The target is the HK97 gp10 family phage protein from the Terrabacteria group.

Target sequence: MRSTAKVVGLDQVIKNVQGFQKQLFQQFGGIVKEGADIVKDEAKAKVRKKSHATEEGIISTITWDKDKSKAFAGVGMDPAMNDVFVKISRSGKRYYYPASLEYMQGGKYAFLHPALKKKRAAVRKLFAGKVSALVQGAKL

Starting binder sequence: SVKKIKKKLKKALEKVAKKAVKKMDDSDDDDDSLSKAFSSVWDELNKFLSAFVSVGASDSGAVPSAIAAVDPKIFSASL

Here is the predicted structure of the unmutated complex.
Amino acid sequence: MRSTAKVVGLDQVIKNVQGFQKQLFQQFGGIVKEGADIVKDEAKAKVRKKSHATEEGIISTITWDKDKSKAFAGVGMDPAMNDVFVKISRSGKRYYYPASLEYMQGGKYAFLHPALKKKRAAVRKLFAGKVSALVQGAKL
Amino acid sequence: SVKKIKKKLKKALEKVAKKAVKKMDDSDDDDDSLSKAFSSVWDELNKFLSAFVSVGASDSGAVPSAIAAVDPKIFSASL
């Protein structure tokens, strides 16, 4: 228990801090989605342009795990286009074309991992700037 | 005075944020660590703010934490 001295207005400061915590939570997913969009745009720039479907199918997503109060933004392929991306090999086996680009032949045609590697610093800079701006603008 | 408390709180918050961001920048060797680094920044800020709010309270406070990742993912498709 702290000292018996009473500080007028402290209740309002506590309310303001709680409001800022809520603002951080509400903004957090959007900030991460912005970072994912940077990687998405680079992946679109890097992907082999043989057909437009693979490039067009690169999306960023945000997923909420409400049980753990977590948000997850990712970059990957649009599952609505899986009828385009699932193909039949010469031996009759089904395979997933974007995975072939990313992982086969030592990653010669990879686009997702190289995009993240190239834009990693830019994403970190975006996170740092957005967090700093939220803190600087906090009304406590 | 509350004016002094507000100034000290804002300065401490800025210091915590700056330290957490610097820690994130220092972890540059592994792409898979972006979500971990950003989650760490969130956790540090939220822990600081919650400590200020909850002095003496027994309720841990279920402030939602957003953990974010920027991961290249390729989803296997089976239709």

All structures and all effects of edits described here are computational predictions, not measurements.

## Mutant 1: I74L

Q: What does I74L do in the binder's C-terminal loop?

A: Predicted binding is essentially unchanged, and the starting design remains the parent. Ile74 rests against target Tyr96, Ala99, Glu102, Tyr103 and Leu112, whereas Leu74 finds no lasting partner. Losing that patch costs little, suggesting it contributes little.

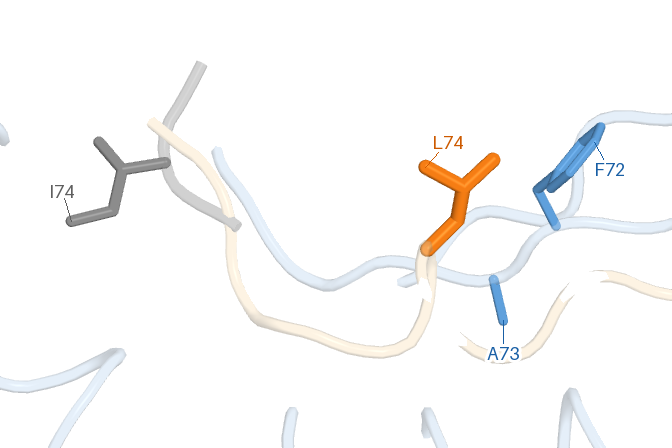
I74L near target Phe72 and Ala73, with the old binder overlaid on the new pose, the old side chain gray, the new one orange and target residues blue. These views use one predicted model apiece and draw its polar contacts as dashes; the description keeps to bonds found in a majority of the models.

## Mutant 2: W42Y

Q: How does W42Y, a smaller aromatic in helix 2, fare?

A: The calculation favors it, and it becomes the parent. Like the tryptophan, Tyr42 lies against target Leu24, Phe25 and Phe28, while binder Val41 and Leu45 now also reach Phe28. The smaller ring may let the helix settle more closely onto this hydrophobic patch.

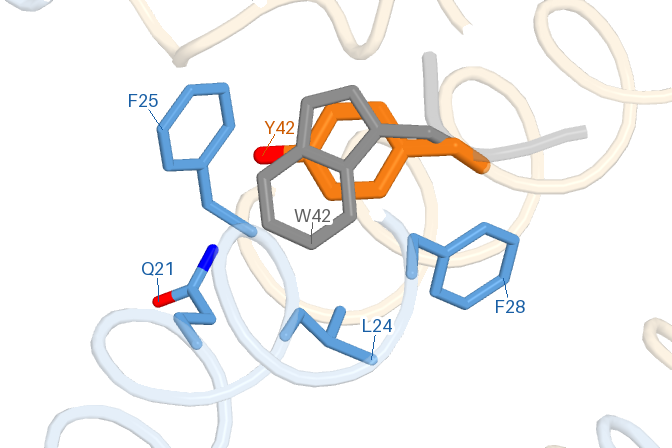
W42Y with target Gln21, Leu24, Phe25 and Phe28.

## Mutant 3: V2I/L45V

Q: What follows from V2I/L45V, in helices 1 and 2?

A: Predicted binding is reduced, so the parent stays. Ile2 keeps target Gly9 and adds Leu10 and Val13. However, Leu45 spans target Leu24, Phe28 and Val135, while Val45 reaches only Leu24, and binder Val41 loses Phe28. The lost packing probably outweighs the gain, though neither edit is tested alone.

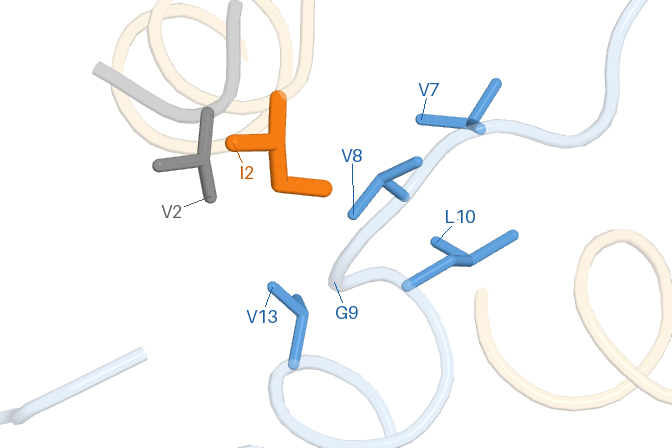
V2I with target Gly9, Leu10 and Val13, the old binder overlaid on the new pose.

## Mutant 4: N46E

Q: Does adding a negative charge to helix 2 with N46E matter?

A: The edit is predicted to be harmless, but is not carried forward. Asparagine and glutamate both hydrogen-bond to target Gln21, which may explain the tie. A backbone hydrogen bond from binder Asp29 to target Arg120 disappears at little apparent cost.

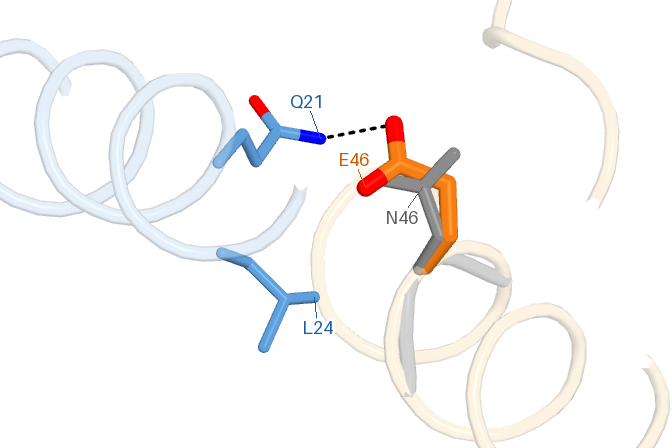
N46E with target Gln21 and Leu24.

## Mutant 5: L13G/A17G

Q: What happens when L13G/A17G puts glycines into helix 1?

A: The pair is strongly disfavored by the calculation and is dropped. In the parent, Leu13 contacts target Phe20 and Val135, and Ala17 also meets Val135. The mutant cannot be placed reliably on the target. Glycine removes nonpolar surface and tends to destabilize helices, and either effect could contribute.

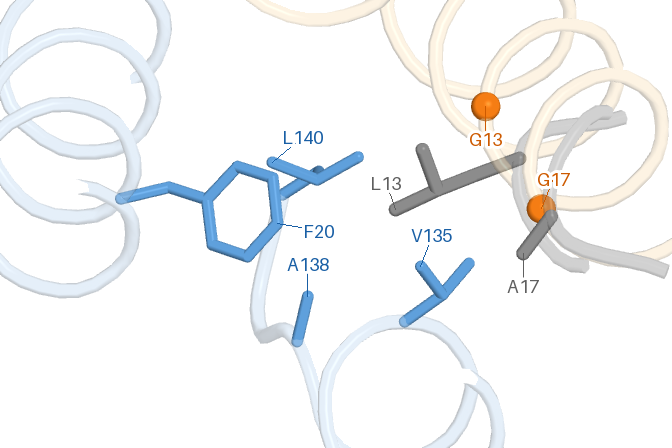
L13G/A17G with target Phe20, Val135, Ala138 and Leu140.

## Mutant 6: Y42V/F52M

Q: How does Y42V/F52M, within helix 2, compare with the parent?

A: Predicted binding is greatly reduced, and neither edit is kept. Val42 holds target Leu24 and Phe28 but loses Phe25, and Met52 gives up the phenylalanine's packing against target Val13 and Val17. The binder shifts, its Val41 and Leu45 leave target Phe28, and its Asp29 loses a salt bridge to target Arg124. This mutant alone cannot apportion the blame.

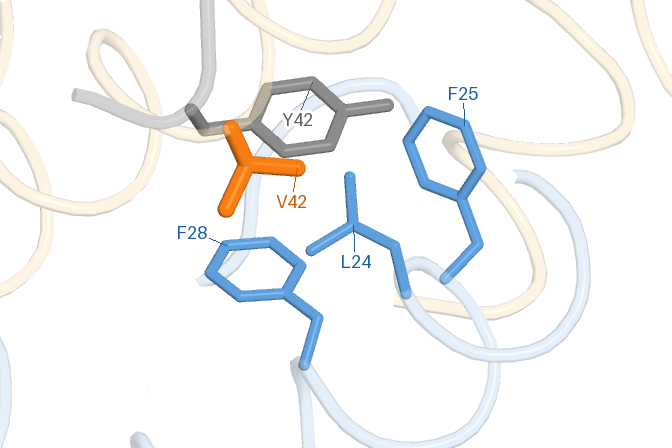
Y42V with target Leu24, Phe25 and Phe28.

## Mutant 7: K73D

Q: What does the charge reversal K73D do in the C-terminal loop?

A: It is predicted to be harmless, and the parent stands. Neither Lys73 in the parent nor Asp73 engages the target consistently, so charge here probably matters little. The binder does shift, with Val41 and Leu45 leaving target Phe28, which suggests those contacts are dispensable.

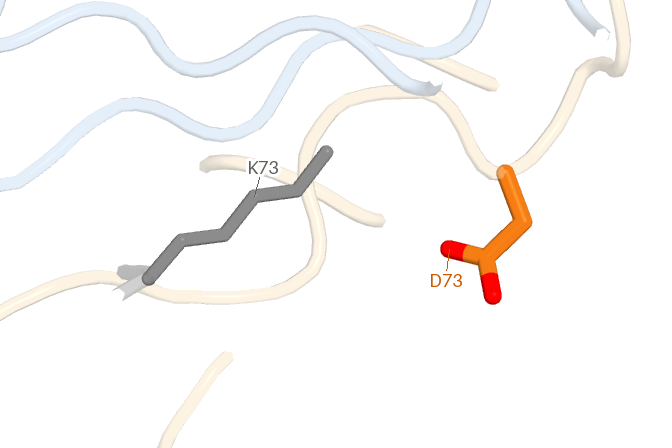
K73D, with the old binder overlaid on the new pose and no target residue near enough to draw.

## Mutant 8: F38M/G56A

Q: What is the effect of F38M/G56A in helix 2?

A: Predicted binding is improved, making this the new parent. Flexible Met38 retains the phenylalanine's contacts with target Phe28, Val32, Phe127 and Val131, though not Ile31. Ala56 sets a methyl group against target Leu10 and Ile14, where glycine had no stable contact, and may also steady the helix. The pose moves, bringing binder Ser35 to target Phe72 and Ala73. Either edit, or both, could supply the gain.

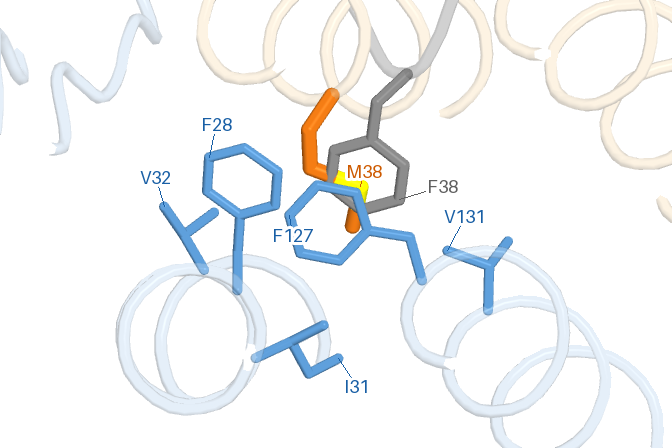
F38M with target Phe28, Ile31, Val32, Phe127 and Val131.

## Mutant 9: M38Y/S39P

Q: How do the adjacent helix 2 edits M38Y/S39P fare?

A: Together they are predicted to be harmful and are discarded. Met38's hydrophobic packing is lost, as is Ser39's hydrogen bond to the backbone of target Ala71, and both new residues merely graze target Lys70. The binder shifts, pulling its Leu34 from target Arg120, Val123 and Arg124. Proline may distort the helix, or tyrosine's hydroxyl may suit the nonpolar pocket poorly.

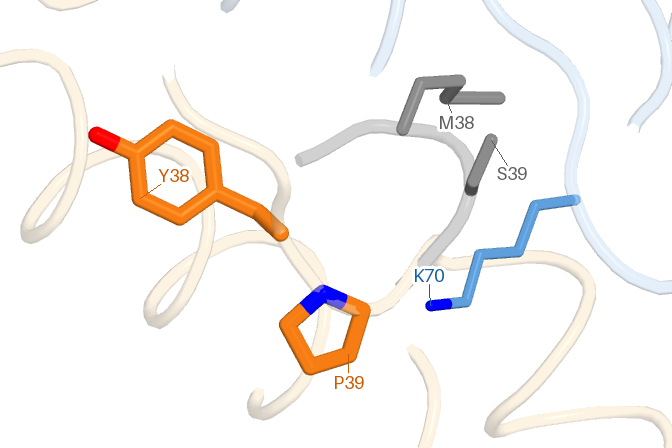
M38Y/S39P with target Lys70, the old binder overlaid on the new pose.

## Mutant 10: V21L/D28E

Q: What comes of V21L/D28E, in helix 1 and the following loop?

A: The pair is favored by the calculation and joins the parent. Val21 touches target Ala128 and Val131, while the longer Leu21 meets Phe127 and Ala128. Asp28 only brushes target Arg124, and Glu28 has no regular partner. Leucine's reach and greater helix propensity are plausible causes, but its effect is not isolated.

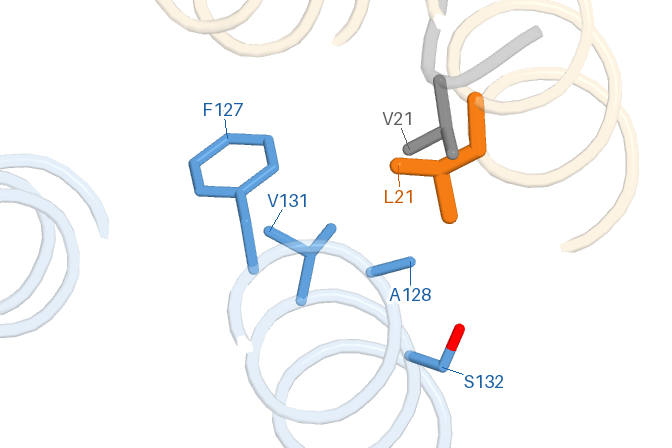
V21L with target Phe127, Ala128, Val131 and Ser132.

## Mutant 11: V2R/V70T

Q: What if V2R/V70T makes helix 1 and the C-terminal loop more polar?

A: Predicted binding is reduced, and the parent is retained. Arg2 keeps target Gly9 and adds Val13, while position 70 has no persistent contact before or after. Binder Leu21 and Val41 lose target Phe127, but binder Met38 gains packing. These mixed changes do not clearly explain the result.

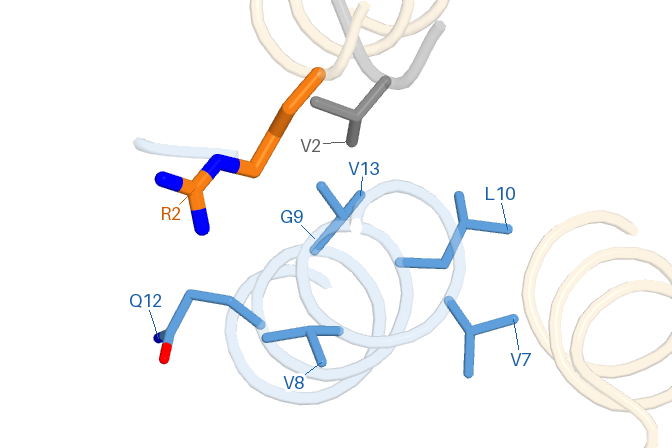
V2R with target Gly9, Val13 and their neighbors.

## Mutant 12: L34Q/M38G

Q: How does L34Q/M38G, early in helix 2, perform?

A: The calculation disfavors it, so it is set aside. Leu34 lies along target Arg120, Val123 and Arg124, whereas polar Gln34 just skims Leu116. Gly38 has no side chain to replace methionine against target Val32 and Phe127. Lost hydrophobic packing at either site could account for the decline.

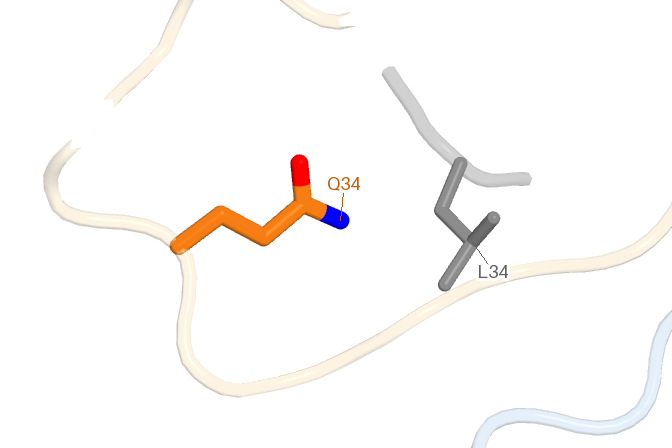
L34Q, with the old binder overlaid on the new pose and no target residue within drawing range.

## Mutant 13: E28Q/V53N

Q: What do the amides of E28Q/V53N do in the connecting loop and helix 2?

A: Predicted binding is about the same, and the parent stays. Binder position 28 remains without a steady partner. Val53 contacts target Val17 and Gln18, while Asn53 sits against Ile14 and Val17 and hydrogen-bonds to the Ile14 backbone. That bond may offset the cost of burying a polar group.

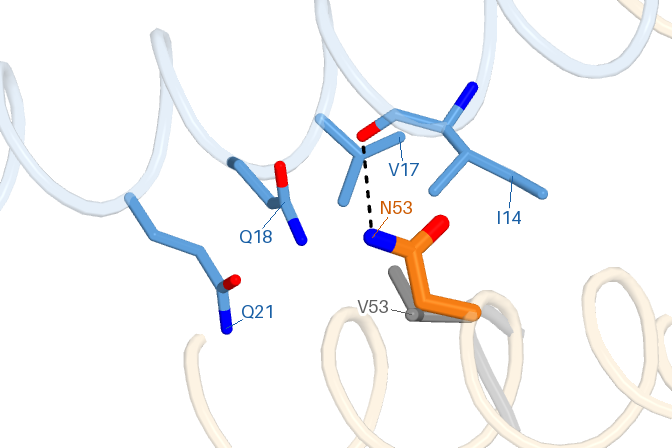
V53N with target Ile14, Val17, Gln18 and Gln21.

## Mutant 14: Y42V/F75L

Q: What results when Y42V/F75L replaces rings in helix 2 and the C-terminal loop?

A: The pair is predicted to be harmless, though it is not adopted. Val42 keeps target Leu24, Phe25 and Phe28 and adds Phe127. Leu75 loses the phenylalanine's contacts with target Phe28, Trp64 and Ala71. Position 42 apparently need not be aromatic, so the large drop in mutant 6 more likely reflects F52M or that combination.

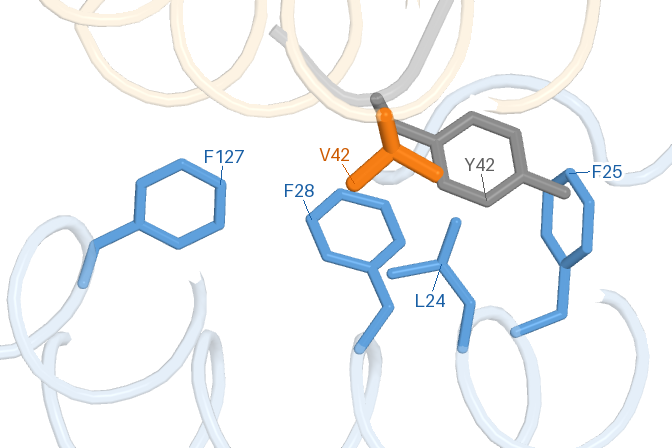
Y42V with target Leu24, Phe25, Phe28 and Phe127.

## Mutant 15: S27Q/L49K

Q: What does S27Q/L49K do, in helices 1 and 2?

A: Predicted binding is sharply reduced, and both edits are dropped. Leu49 nestles among target Val17, Phe20 and Gln21, but Lys49 scarcely reaches Gln21. Gln27 loses only serine's marginal contact with target Arg124. The binder moves, and its Leu21 and Met38 leave target Phe127. Placing a charge in a largely nonpolar site is the likelier cause, although the edits are not separated.

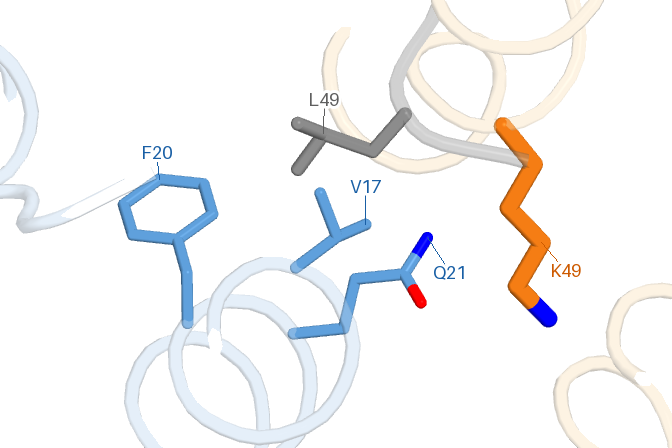
L49K with target Val17, Phe20 and Gln21.

## Mutant 16: S60A/S78A

Q: Does removing hydroxyls from helix 2 and the C-terminal loop with S60A/S78A matter?

A: The calculation shows no clear preference, so the parent stands. Ser60 lightly touches target Lys6, and Ala60 is similarly marginal near Ala5, Val7 and Leu10. Ala78 loses Ser78's backbone hydrogen bond with target Ala73, while binder Ser35 gains a bond to that residue, perhaps compensating.

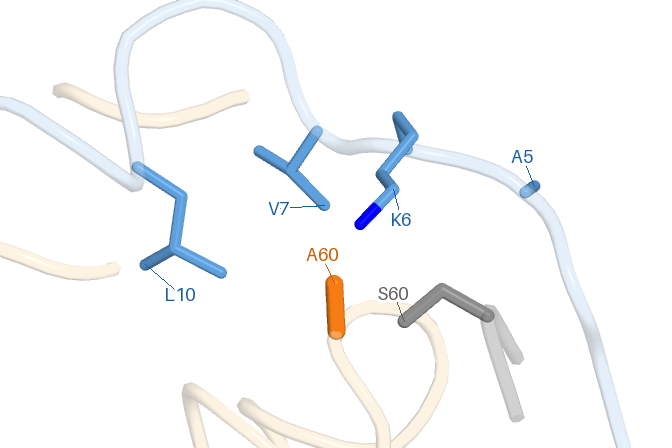
S60A with target Ala5, Lys6, Val7 and Leu10, the old binder overlaid on the new pose.

## What the predictions favor

The best design is mutant 10, which carries V21L/D28E/F38M/W42Y/G56A. Its predicted binding is greatly improved over the start, and its interface is modelled with confidence.

Final sequence: SVKKIKKKLKKALEKVAKKALKKMDDSEDDDDSLSKAMSSVYDELNKFLSAFVSVAASDSGAVPSAIAAVDPKIFSASL

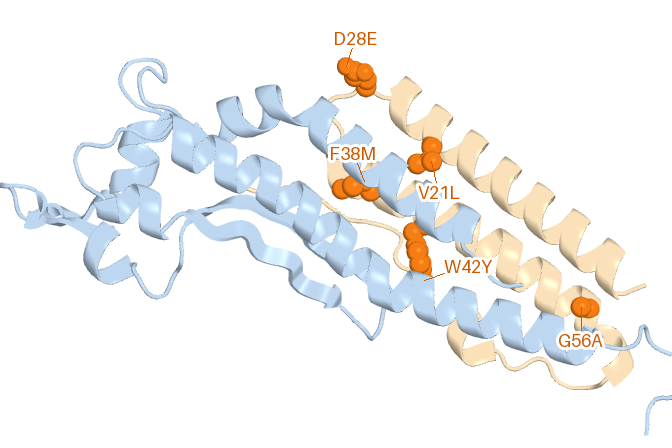
The whole final complex, with the target pale blue, the binder pale orange and side chains that differ from the start as orange spheres.

The predictions favor a hydrophobic face spread over two binder helices. In helix 1, Leu13 and Ala17 cover the patch at target Phe20 and Val135, and Leu21 reaches target Phe127. In helix 2, they favor sizeable nonpolar side chains at Leu34, Met38, Leu45, Leu49 and Phe52, with a small one at Ala56. Most of these preferences are inferred from paired edits. At position 42, tyrosine is favored over tryptophan, and valine is tolerated in one pairing.

Polar residues appear acceptable where they can hydrogen-bond, as at binder positions 46 and 53, and the C-terminal loop tolerates the edits at 73, 74, 75 and 78. The predictions argue against introducing glycine or proline into the contacting helices, placing a charge at 49, or shrinking the nonpolar side chains at 13, 17 and 45.